# A Nanobody on a Helical FAT-Domain Surface

A tryptophan is the most distinctive residue of this site: a broad aromatic side chain on a mostly helical surface that also offers leucines, glutamines, lysines and a glutamate. The target is the PIK-related kinase FAT domain-containing protein from *Globisporangium*, and the binder is a nanobody (VHH). Structures and changes in binding alike were computed; no measurement has confirmed them.

Target: MEYLKHDVPSVDTVVEEDKLQKKLALAQSQRNWKLEAQALMQLGQLMKWKGLMDQGDAFLEQSATILRDHTFEDEETQVEADQ

Starting binder: QVQLQESGGGLVAAGGSLRLSCAASGNSISGYVMGWYRQAPGKERELVASISLNGRTDYADSVKGRFTISRDNAKNTVYLAMASLKPEDTAVYYCAALFFLGGAPNLDLNFEFDYWGQGTQVTVSS

Co-folded model of the target and the binder:
């Protein structure tokens, strides 16, 4: 089955992982929960791309926890964008 | 790293059309969600269109039906076709890339894009 290889994006995983780790550290130092959740989600996706499923799941769970703790229904503009 | 350069901006009469191009270099855009932002004087930068790795598109309500984002991964280029232009569309337009390997990103969270172009001015005269 070649569709996975044919559909695989061309990615410099070393460069992007380094950038994401720095993004995560910056978000944590600034207490910027939105950027932190974003960086964790991107890291989780990258780890799963690399075949590191447990690490990927751990990052994704950390992201989900942050979003659950901070997301409230008074963000009407983003809800309206889904329409 | 990805470097982005916009082109195709200029002065156009209301009701007219323009096509913006964003040439990427340094890496393939195939691993990135691509977007177009605009910033009018005195306003915050806003996302007007995005296109995911698999071609799913999203648009701001103010541009739906008038603007079309597209990507050509073989040419490493993203486009914004703008039709029925209004004076309110006057802004600097920026191309941006978000490294995102999952499905569509949750843009409800105002995800920050990772890479940005220098911008191209679009001015729509009345």
């Amino acid at each position: 089955m070649e569709y996975l290889k044919h559909d695989v994006p061309s990615v410099d995983t070393v460069v992007e992982e380094d950038k994401l780790q720095k993004k995560l550290a910056l978000a944590q130092s600034q207490r910027n929960w939105k950027l932190e959740a974003q960086a964790l989600m991107q890291l989780g996706q990258l780890m799963k791309w690399k075949g590191l499923m447990d690490q990927g799941d751990a990052f994704l769970e950390q992201s989900a926890t942050i979003l659950r703790d901070h997301t409230f229904e008074d963000e009407e503009t983003q809800v309206e964008a889904d329409q | 790293q990805v470097q982005l350069q916009e082109s195709g901006g200029g002065l156009v009469a209301a009701g007219g059309s323009l096509r913006l191009s964003c040439a990427a270099s340094g890496n393939s855009i195939s691993g990135y969600v691509m977007g177009w932002y605009r910033q009018a004087p005195g306003k915050e930068r806003e996302l007007v269109a995005s296109i995911s790795l698999n071609g799913r598109t999203d648009y701001a309500d103010s541009v739906k039906g008038r603007f079309t984002i597209s990507r050509d991964n073989a040419k490493n280029t993203v486009y914004l076709a703008m039709a029925s232009l209004k004076p309110e569309d006057t802004a600097v337009y920026y191309c941006a890339a978000l490294f995102f390997l999952g499905g569509a990103p949750n843009l409800d969270l105002n995800f920050e894009f990772d890479y940005w172009g220098q911008g191209t001015q679009v001015t729509v005269s009345s």

Residues are numbered sequentially along each chain. The tryptophan is target Trp49. In the starting model, most binder contacts came from the third variable loop, CDR3, with help from CDR1. Each design below was compared with the working design, meaning the best so far, and replaced it only if predicted to bind better.

## 1. Positions 101 and 115

The substitutions were valine in place of Leu101 and asparagine in place of Tyr115, both in CDR3. Carrying them, the binder was predicted to be severely impaired in binding relative to the working design, which stayed. Leu101 had packed against target Leu46 and Trp49, its backbone hydrogen-bonded to Gln45; Tyr115 had packed on Glu16 and Lys19 and hydrogen-bonded to Glu16. The variant could not be placed reliably, so its new contacts are unknown. A likely factor is lost side-chain size at both positions.

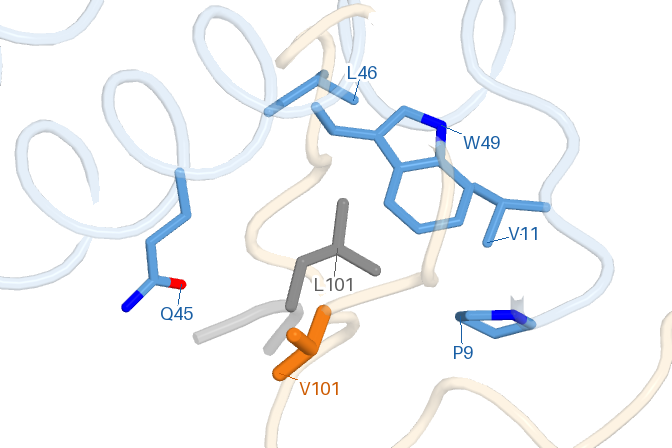
Valine in place of Leu101 (orange; old side chain gray), laid onto the earlier design's pose, with target Pro9, Val11, Gln45, Leu46 and Trp49 in blue. Each close-up shows one of several predicted models, with close polar atoms joined by dashes; the discussion ignores those that don't recur across predictions.

## 2. Positions 98, 108 and 114

This design put serine in place of Leu98, threonine in place of Asp108 and glutamine in place of Asp114, all in CDR3. The predicted result was a large affinity loss, and the substitutions were dropped. Asp114 had formed a salt bridge with target Lys23 and a hydrogen bond with Gln42. Leu98 had only grazed Gln38 and Gln42, and Asp108 had no lasting contact. No dependable model of the variant emerged. Glutamine is uncharged, so losing the attraction to Lys23 is a reasonable inference.

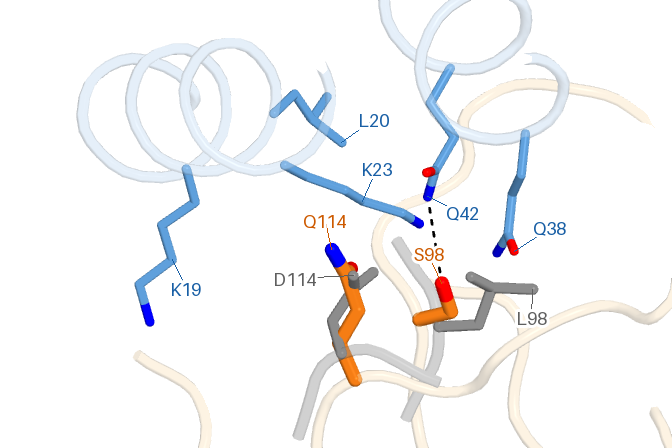
Glutamine in place of Asp114 and serine in place of Leu98, with target Lys19, Leu20, Lys23, Gln38 and Gln42.

## 3. Positions 27, 100 and 102

Here serine took the place of Asn27 in CDR1, and glutamine took the place of both Phe100 and Gly102 in CDR3. Once these were made, the binder was expected to grip the target more loosely than the working design, which was kept. Phe100 had packed on target Met41 and Gln45; Gln100 kept only Gln45. Position 102 lost its backbone hydrogen bond to Gln45, while position 27 made only slight contacts before and after. The pose shifted, and Ser30 lost its contacts with Pro9 and Ser10. Polar glutamine probably suits Met41 less well than an aromatic ring.

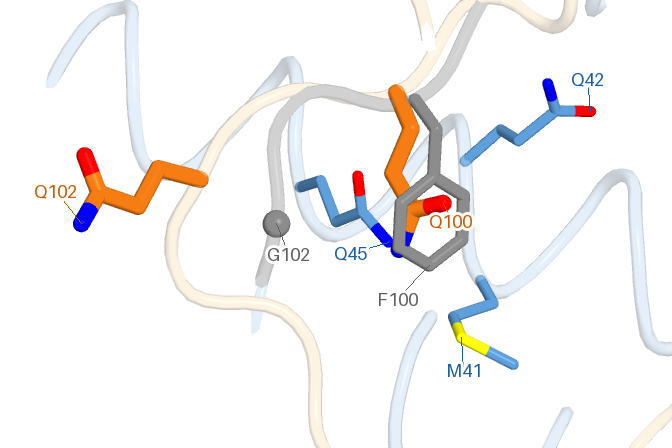
Glutamine in place of Phe100 and of Gly102, with target Met41, Gln42 and Gln45.

## 4. Positions 98, 102 and 114

The substitutions were valine in place of Leu98, alanine in place of Gly102 and glutamate in place of Asp114. They were predicted to leave affinity for the target about as it was, so the working design did not change. Glu114 kept the salt bridge with target Lys23 and the hydrogen bond with Gln42, despite lying near the like-charged Glu16. Ala102 kept its backbone bond to Gln45, and Val98 still made only slight contact. Elsewhere the shifted pose exchanged some contacts for others. Retaining the negative charge at 114 plausibly helped preserve binding.

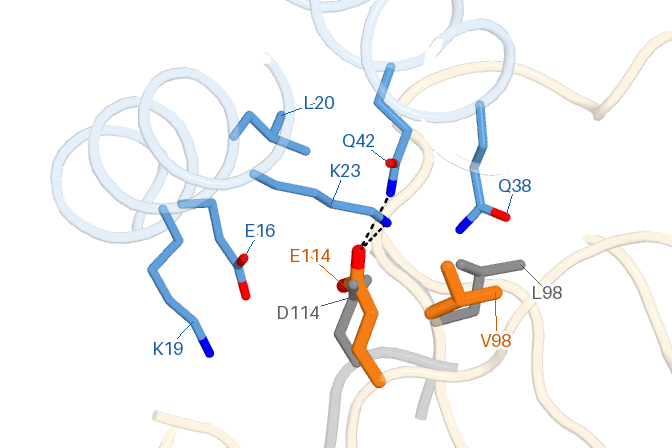
Glutamate in place of Asp114 and valine in place of Leu98, with target Glu16, Lys19, Leu20, Lys23, Gln38 and Gln42.

## 5. Positions 28, 31 and 112

This design carried glutamine in place of Ser28 and tyrosine in place of Gly31, both in CDR1, plus isoleucine in place of Glu112 in CDR3. The prediction flagged an affinity loss, and the design was set aside. Ile112 kept both the packing on target Leu35 and the backbone hydrogen bond to Gln38. Positions 28 and 31 had touched the target only lightly, and Tyr31 did no more. The pose moved, however, and Ser30 lost its packing on Pro9 and its side-chain hydrogen bond to the backbone of Ser10. The contacts do not show which substitution was responsible.

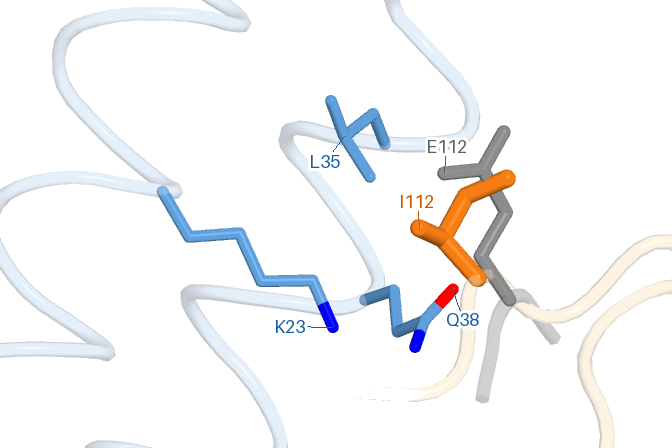
Isoleucine in place of Glu112, with target Lys23, Leu35 and Gln38.

## 6. Positions 30, 111 and 115

Glycine replaced Ser30, serine replaced Phe111 and leucine replaced Tyr115. In the computed comparison with the working design, binding was judged much worse, and none of the three was retained. Phe111 had packed on target Gln38 and Met41, Tyr115 had engaged Glu16 and Lys19, and Ser30 had met Pro9 and Ser10. The variant's own contacts could not be modelled reliably. Losing two aromatic rings at once is a plausible cause, though the design cannot separate their effects.

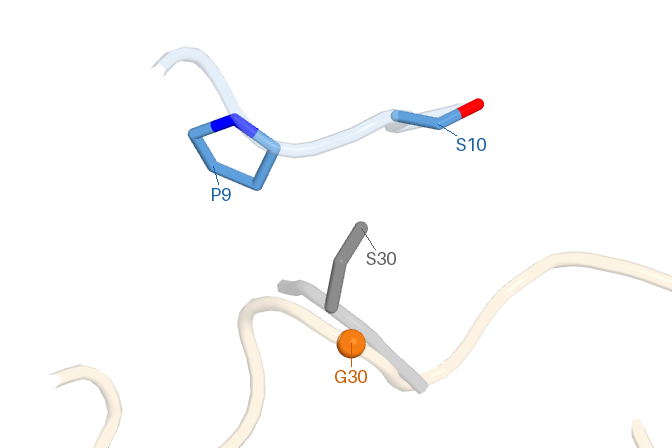
Glycine in place of Ser30, laid onto the earlier design's pose, with target Pro9 and Ser10.

## 7. Positions 98, 108 and 114 again

Now the set was glycine in place of Leu98, alanine in place of Asp108 and asparagine in place of Asp114. Carrying it, the binder was predicted to be greatly impaired in binding, and the working design stood. Asp114 had again supplied the salt bridge with target Lys23 and the hydrogen bond with Gln42; the other two positions had contributed little direct contact. No trustworthy pose was found. Asparagine is close to aspartate in size but neutral, so the missing charge is a likely contributor.

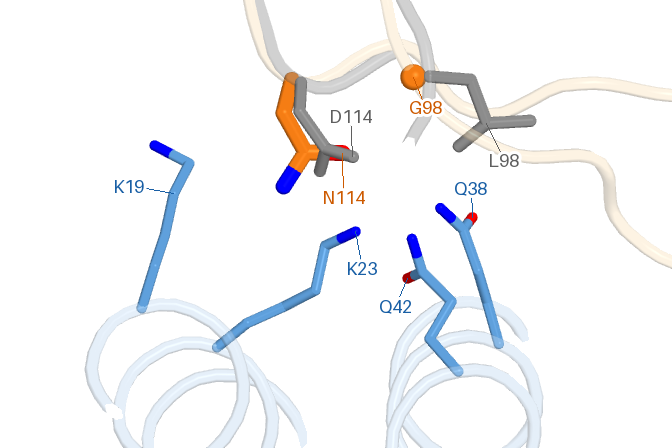
Asparagine in place of Asp114 and glycine in place of Leu98, laid onto the earlier design's pose, with target Lys19, Lys23, Gln38 and Gln42.

## 8. Positions 32 and 99

Asparagine was placed at two aromatic positions, in place of Tyr32 in CDR1 and Phe99 in CDR3. The predicted outcome was a large loss of affinity, and both substitutions were discarded. Tyr32 had packed on target Glu16 and hydrogen-bonded to it. Phe99 had packed on Val11, Glu16, Leu20 and Leu46, with a backbone bond to Gln42. The variant's placement was too uncertain to read. Small, polar asparagine is probably a poor substitute for phenylalanine beside those hydrophobic residues.

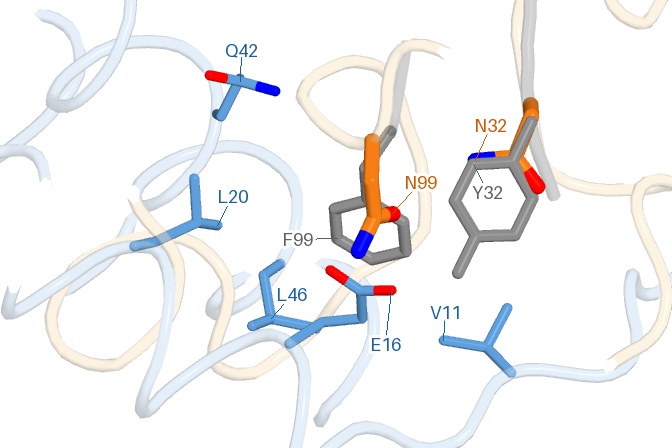
Asparagine in place of Phe99 and of Tyr32, laid onto the earlier design's pose, with target Val11, Glu16, Leu20, Gln42 and Leu46.

## 9. Positions 103 and 110

The CDR3 substitutions were isoleucine in place of Gly103 and tyrosine in place of Asn110. Once they were made, the binder was expected to grip the target more tightly, and both were carried forward. Tyr110 packed on target Leu67, where Asn110 had no lasting contact; Ile103 found none. In the shifted pose, Asn27 gained packing on Asp12 and a side-chain hydrogen bond to its backbone, while Leu101 lost its backbone bond to Gln45. Tyr110's added aromatic surface may have helped, but the two substitutions were not tested apart.

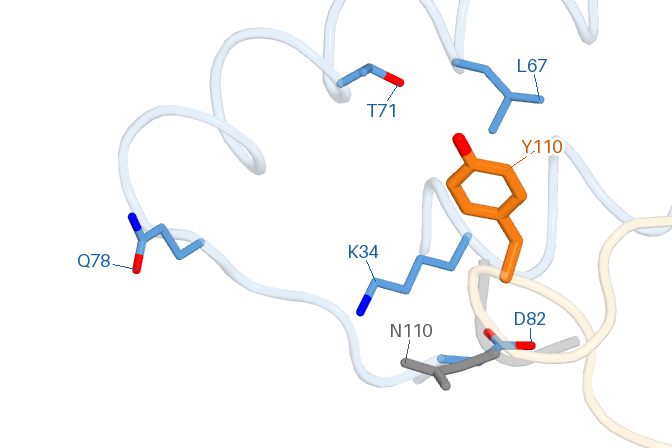
Tyrosine in place of Asn110, with target Lys34, Leu67, Thr71, Gln78 and Asp82.

## 10. Positions 32, 99 and 101

This design had isoleucine in place of Tyr32, leucine in place of Phe99 and alanine in place of Leu101. It was predicted to weaken affinity for the target severely, and the working design was retained. Tyr32 had engaged target Glu16; Phe99 had packed on Thr13, Glu16, Leu20 and Leu46; Leu101 had packed on Trp49. No usable pose showed what replaced these contacts. All three new side chains are smaller, so lost packing is a fair inference.

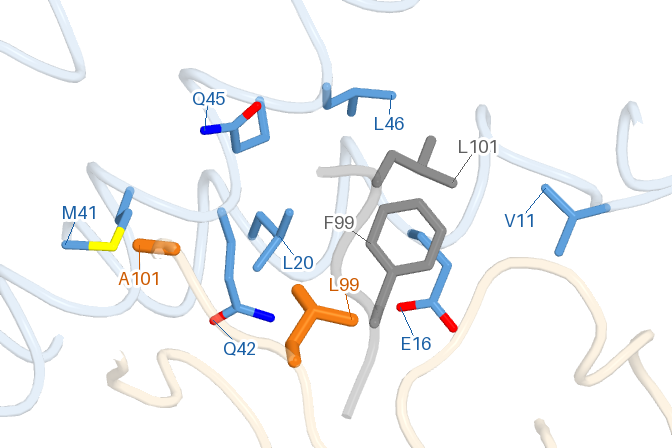
Leucine in place of Phe99 and alanine in place of Leu101, laid onto the earlier design's pose, with target Val11, Glu16, Leu20, Met41, Gln42, Gln45 and Leu46.

## 11. Positions 28 and 115

Leucine took the place of Ser28, and tryptophan the place of Tyr115. A loss of affinity was predicted, so neither was kept. Trp115 still packed on target Lys19 but lost both the packing and the hydrogen bond with Glu16. Leu28 gave up packing on Val11 for a slight touch on Ser10, though Leu101 gained packing on Leu46. Tryptophan preserves aromaticity but lacks tyrosine's hydroxyl, which may matter beside Glu16.

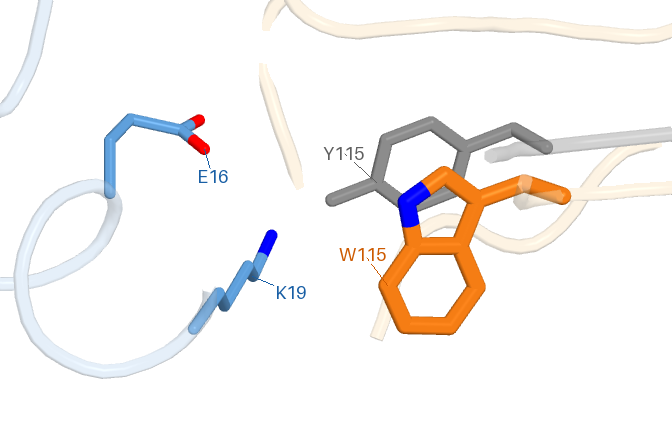
Tryptophan in place of Tyr115, with target Glu16 and Lys19.

## 12. Positions 53, 100 and 108

The substitutions were arginine in place of Leu53 in CDR2, tryptophan in place of Phe100 and serine in place of Asp108. In the computed comparison, binding was judged better, and all three joined the working design. Trp100 kept the packing on target Met41, Gln42 and Gln45. Arg53 only brushed Val8 and Pro9, and Ser108 made no steady contact. Leu101 and Gly102 regained backbone hydrogen bonds to Gln45, while Tyr110 lost Leu67. Tryptophan's larger aromatic surface may have contributed, but its effect was not isolated.

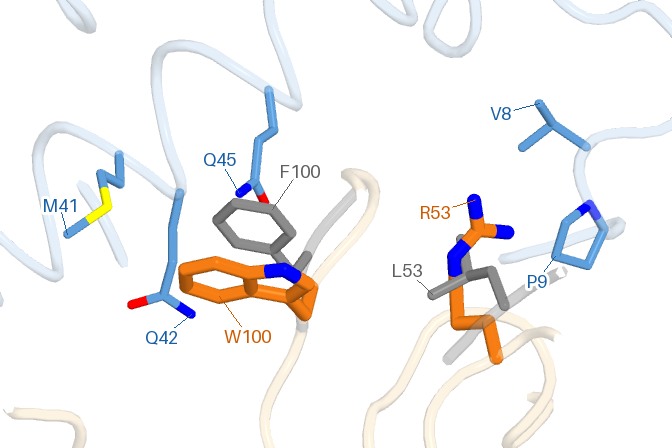
Tryptophan in place of Phe100 and arginine in place of Leu53, with target Val8, Pro9, Met41, Gln42 and Gln45.

## 13. Positions 27, 53 and 110

Next came leucine in place of Asn27, histidine in place of Arg53 and phenylalanine in place of Tyr110. The binder was predicted to be impaired in binding relative to the working design, which remained. Phe110 actually spread its packing from target Lys34 to Ala37, Gln38, Met41 and Leu67 as well. But Leu27 lost all steady contact, including the side-chain hydrogen bond to the backbone of Asp12, and His53 lost Arg53's slight touches. Leucine cannot make that hydrogen bond, a possible reason for the decline.

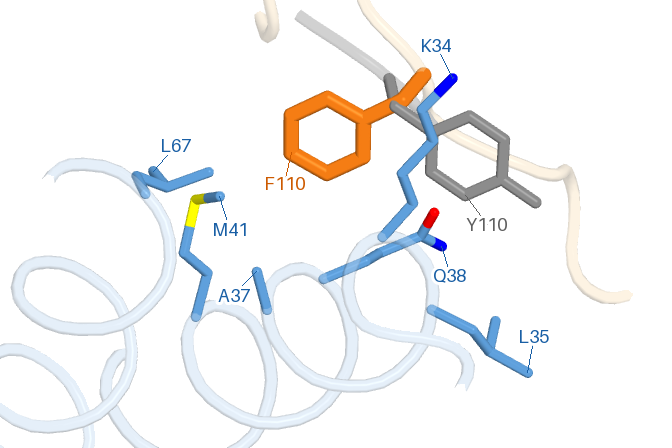
Phenylalanine in place of Tyr110, with target Lys34, Leu35, Ala37, Gln38, Met41 and Leu67.

## 14. Positions 31, 101 and 110

Three charged residues entered: aspartate in place of Gly31, lysine in place of Leu101 and arginine in place of Tyr110. A large affinity loss was predicted, and all three were rejected. Leu101 had packed on target Leu46 and Trp49, Tyr110 on Lys34, and Gly31 had only grazed Pro9. The new arrangement could not be modelled dependably. Charged lysine is probably a poor match for the hydrophobic surroundings of Leu101.

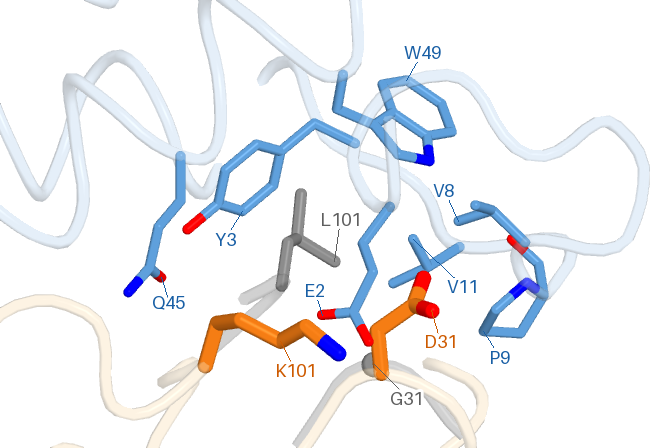
Lysine in place of Leu101 and aspartate in place of Gly31, laid onto the earlier design's pose, with target Glu2, Tyr3, Val8, Pro9, Val11, Gln45 and Trp49.

## 15. Positions 100, 102 and 110

Phenylalanine returned in place of Trp100, with aspartate in place of Gly102 and valine in place of Tyr110. Once these were made, the binder was expected to hold the target more loosely, and the working design was kept. Phe100 packed on target Gln45, Leu46 and Trp49 but left Met41 and Gln42. Asp102 packed on Gln45 without the backbone bond, Leu101 lost its own backbone bond there, and Val110 lost Lys34. Phenylalanine's smaller aromatic surface may be part of the explanation.

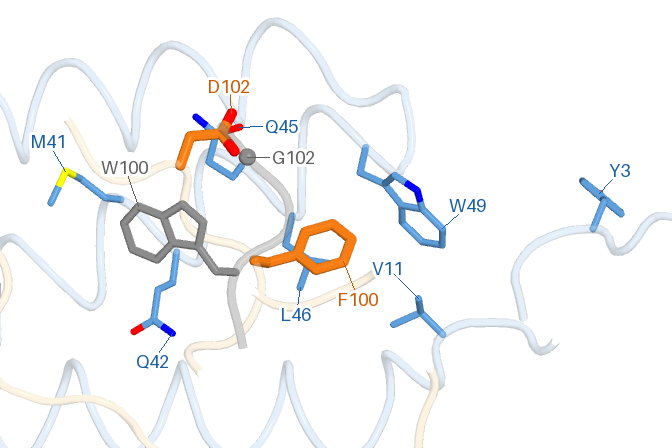
Phenylalanine in place of Trp100 and aspartate in place of Gly102, with target Tyr3, Val11, Met41, Gln42, Gln45, Leu46 and Trp49.

## 16. Positions 54, 106 and 110

This design placed aspartate in place of Asn54 in CDR2, aspartate in place of Asn106 in CDR3 and glycine in place of Tyr110. Together they were predicted to improve affinity for the target, and all were carried forward. Neither aspartate made steady contact with the target, and Gly110 lost the packing on Lys34. The contacts therefore do not explain the gain, nor can it be assigned to one substitution.

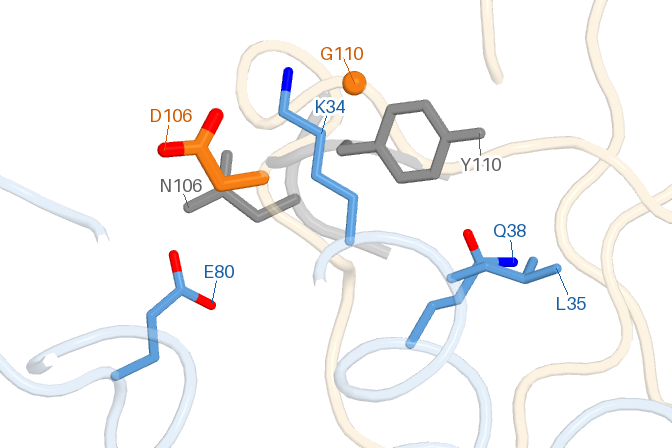
Glycine in place of Tyr110 and aspartate in place of Asn106, with target Lys34, Leu35, Gln38 and Glu80.

## 17. Positions 32, 99 and 101 again

The set was phenylalanine in place of Tyr32, leucine in place of Phe99 and valine in place of Leu101. The prediction signalled a large affinity loss, and the working design stayed. Phe32 barely met target Glu16 and lost the hydrogen bond. Leu99 kept its backbone bond to Gln42 but lost packing on Leu20; Val101 lost its backbone bond to Gln45 and its packing on Leu46. Phenylalanine lacks tyrosine's hydroxyl, which plausibly accounts for part of the loss.

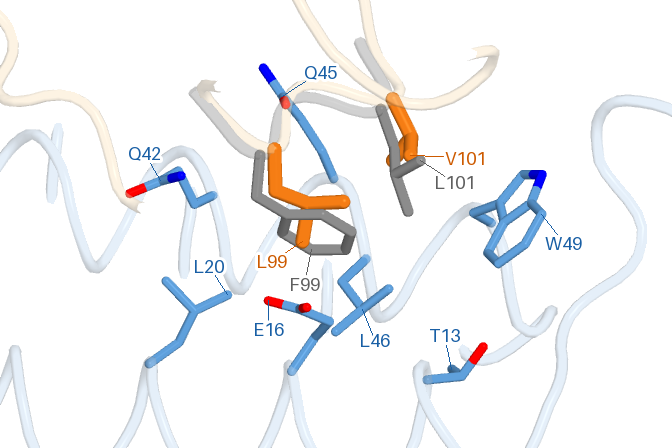
Leucine in place of Phe99 and valine in place of Leu101, with target Thr13, Glu16, Leu20, Gln42, Gln45, Leu46 and Trp49.

## The final design

The best design overall was the one from section 16, predicted to bind far better than the starting binder. It carries Arg53, Asp54, Trp100, Ile103, Asp106, Ser108 and Gly110. Of these, only Trp100 makes a substantial modelled contact with the target.

Final binder: QVQLQESGGGLVAAGGSLRLSCAASGNSISGYVMGWYRQAPGKERELVASISRDGRTDYADSVKGRFTISRDNAKNTVYLAMASLKPEDTAVYYCAALFWLGIAPDLSLGFEFDYWGQGTQVTVSS

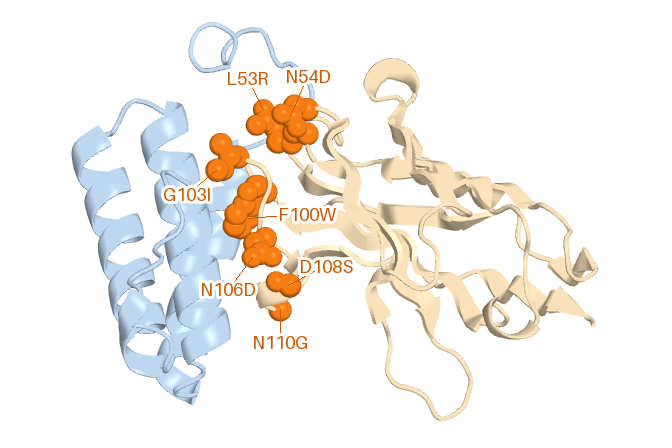
The whole final complex, with the target pale blue, the binder pale orange and the side chains that differ from the start shown as orange spheres.

## What this target wants from a binder

The predictions favor an acid at binder position 114, facing target Lys23: glutamate accompanied unchanged binding, while both neutral amides appeared in designs with large losses. They favor tyrosine at 32 and 115, where a ring and a hydroxyl together serve Glu16. Phenylalanine at 99 and leucine at 101 suit the hydrophobic patches around Leu20, Leu46 and Trp49; smaller replacements, or lysine at 101, came with large losses.

A large aromatic residue looks best at 100, with tryptophan favored over phenylalanine and glutamine best avoided. Phe111 also seems worth keeping, though only serine was tried there. At 102, glycine or alanine preserves the backbone bond to Gln45; glutamine and aspartate did not. Asn27 is worth keeping for its bond to Asp12.

Position 110 gives no clear rule: tyrosine and glycine each appeared in an improved design, and more packing there did not guarantee better binding. Because every design combined substitutions, these lessons describe consistent associations, not isolated effects.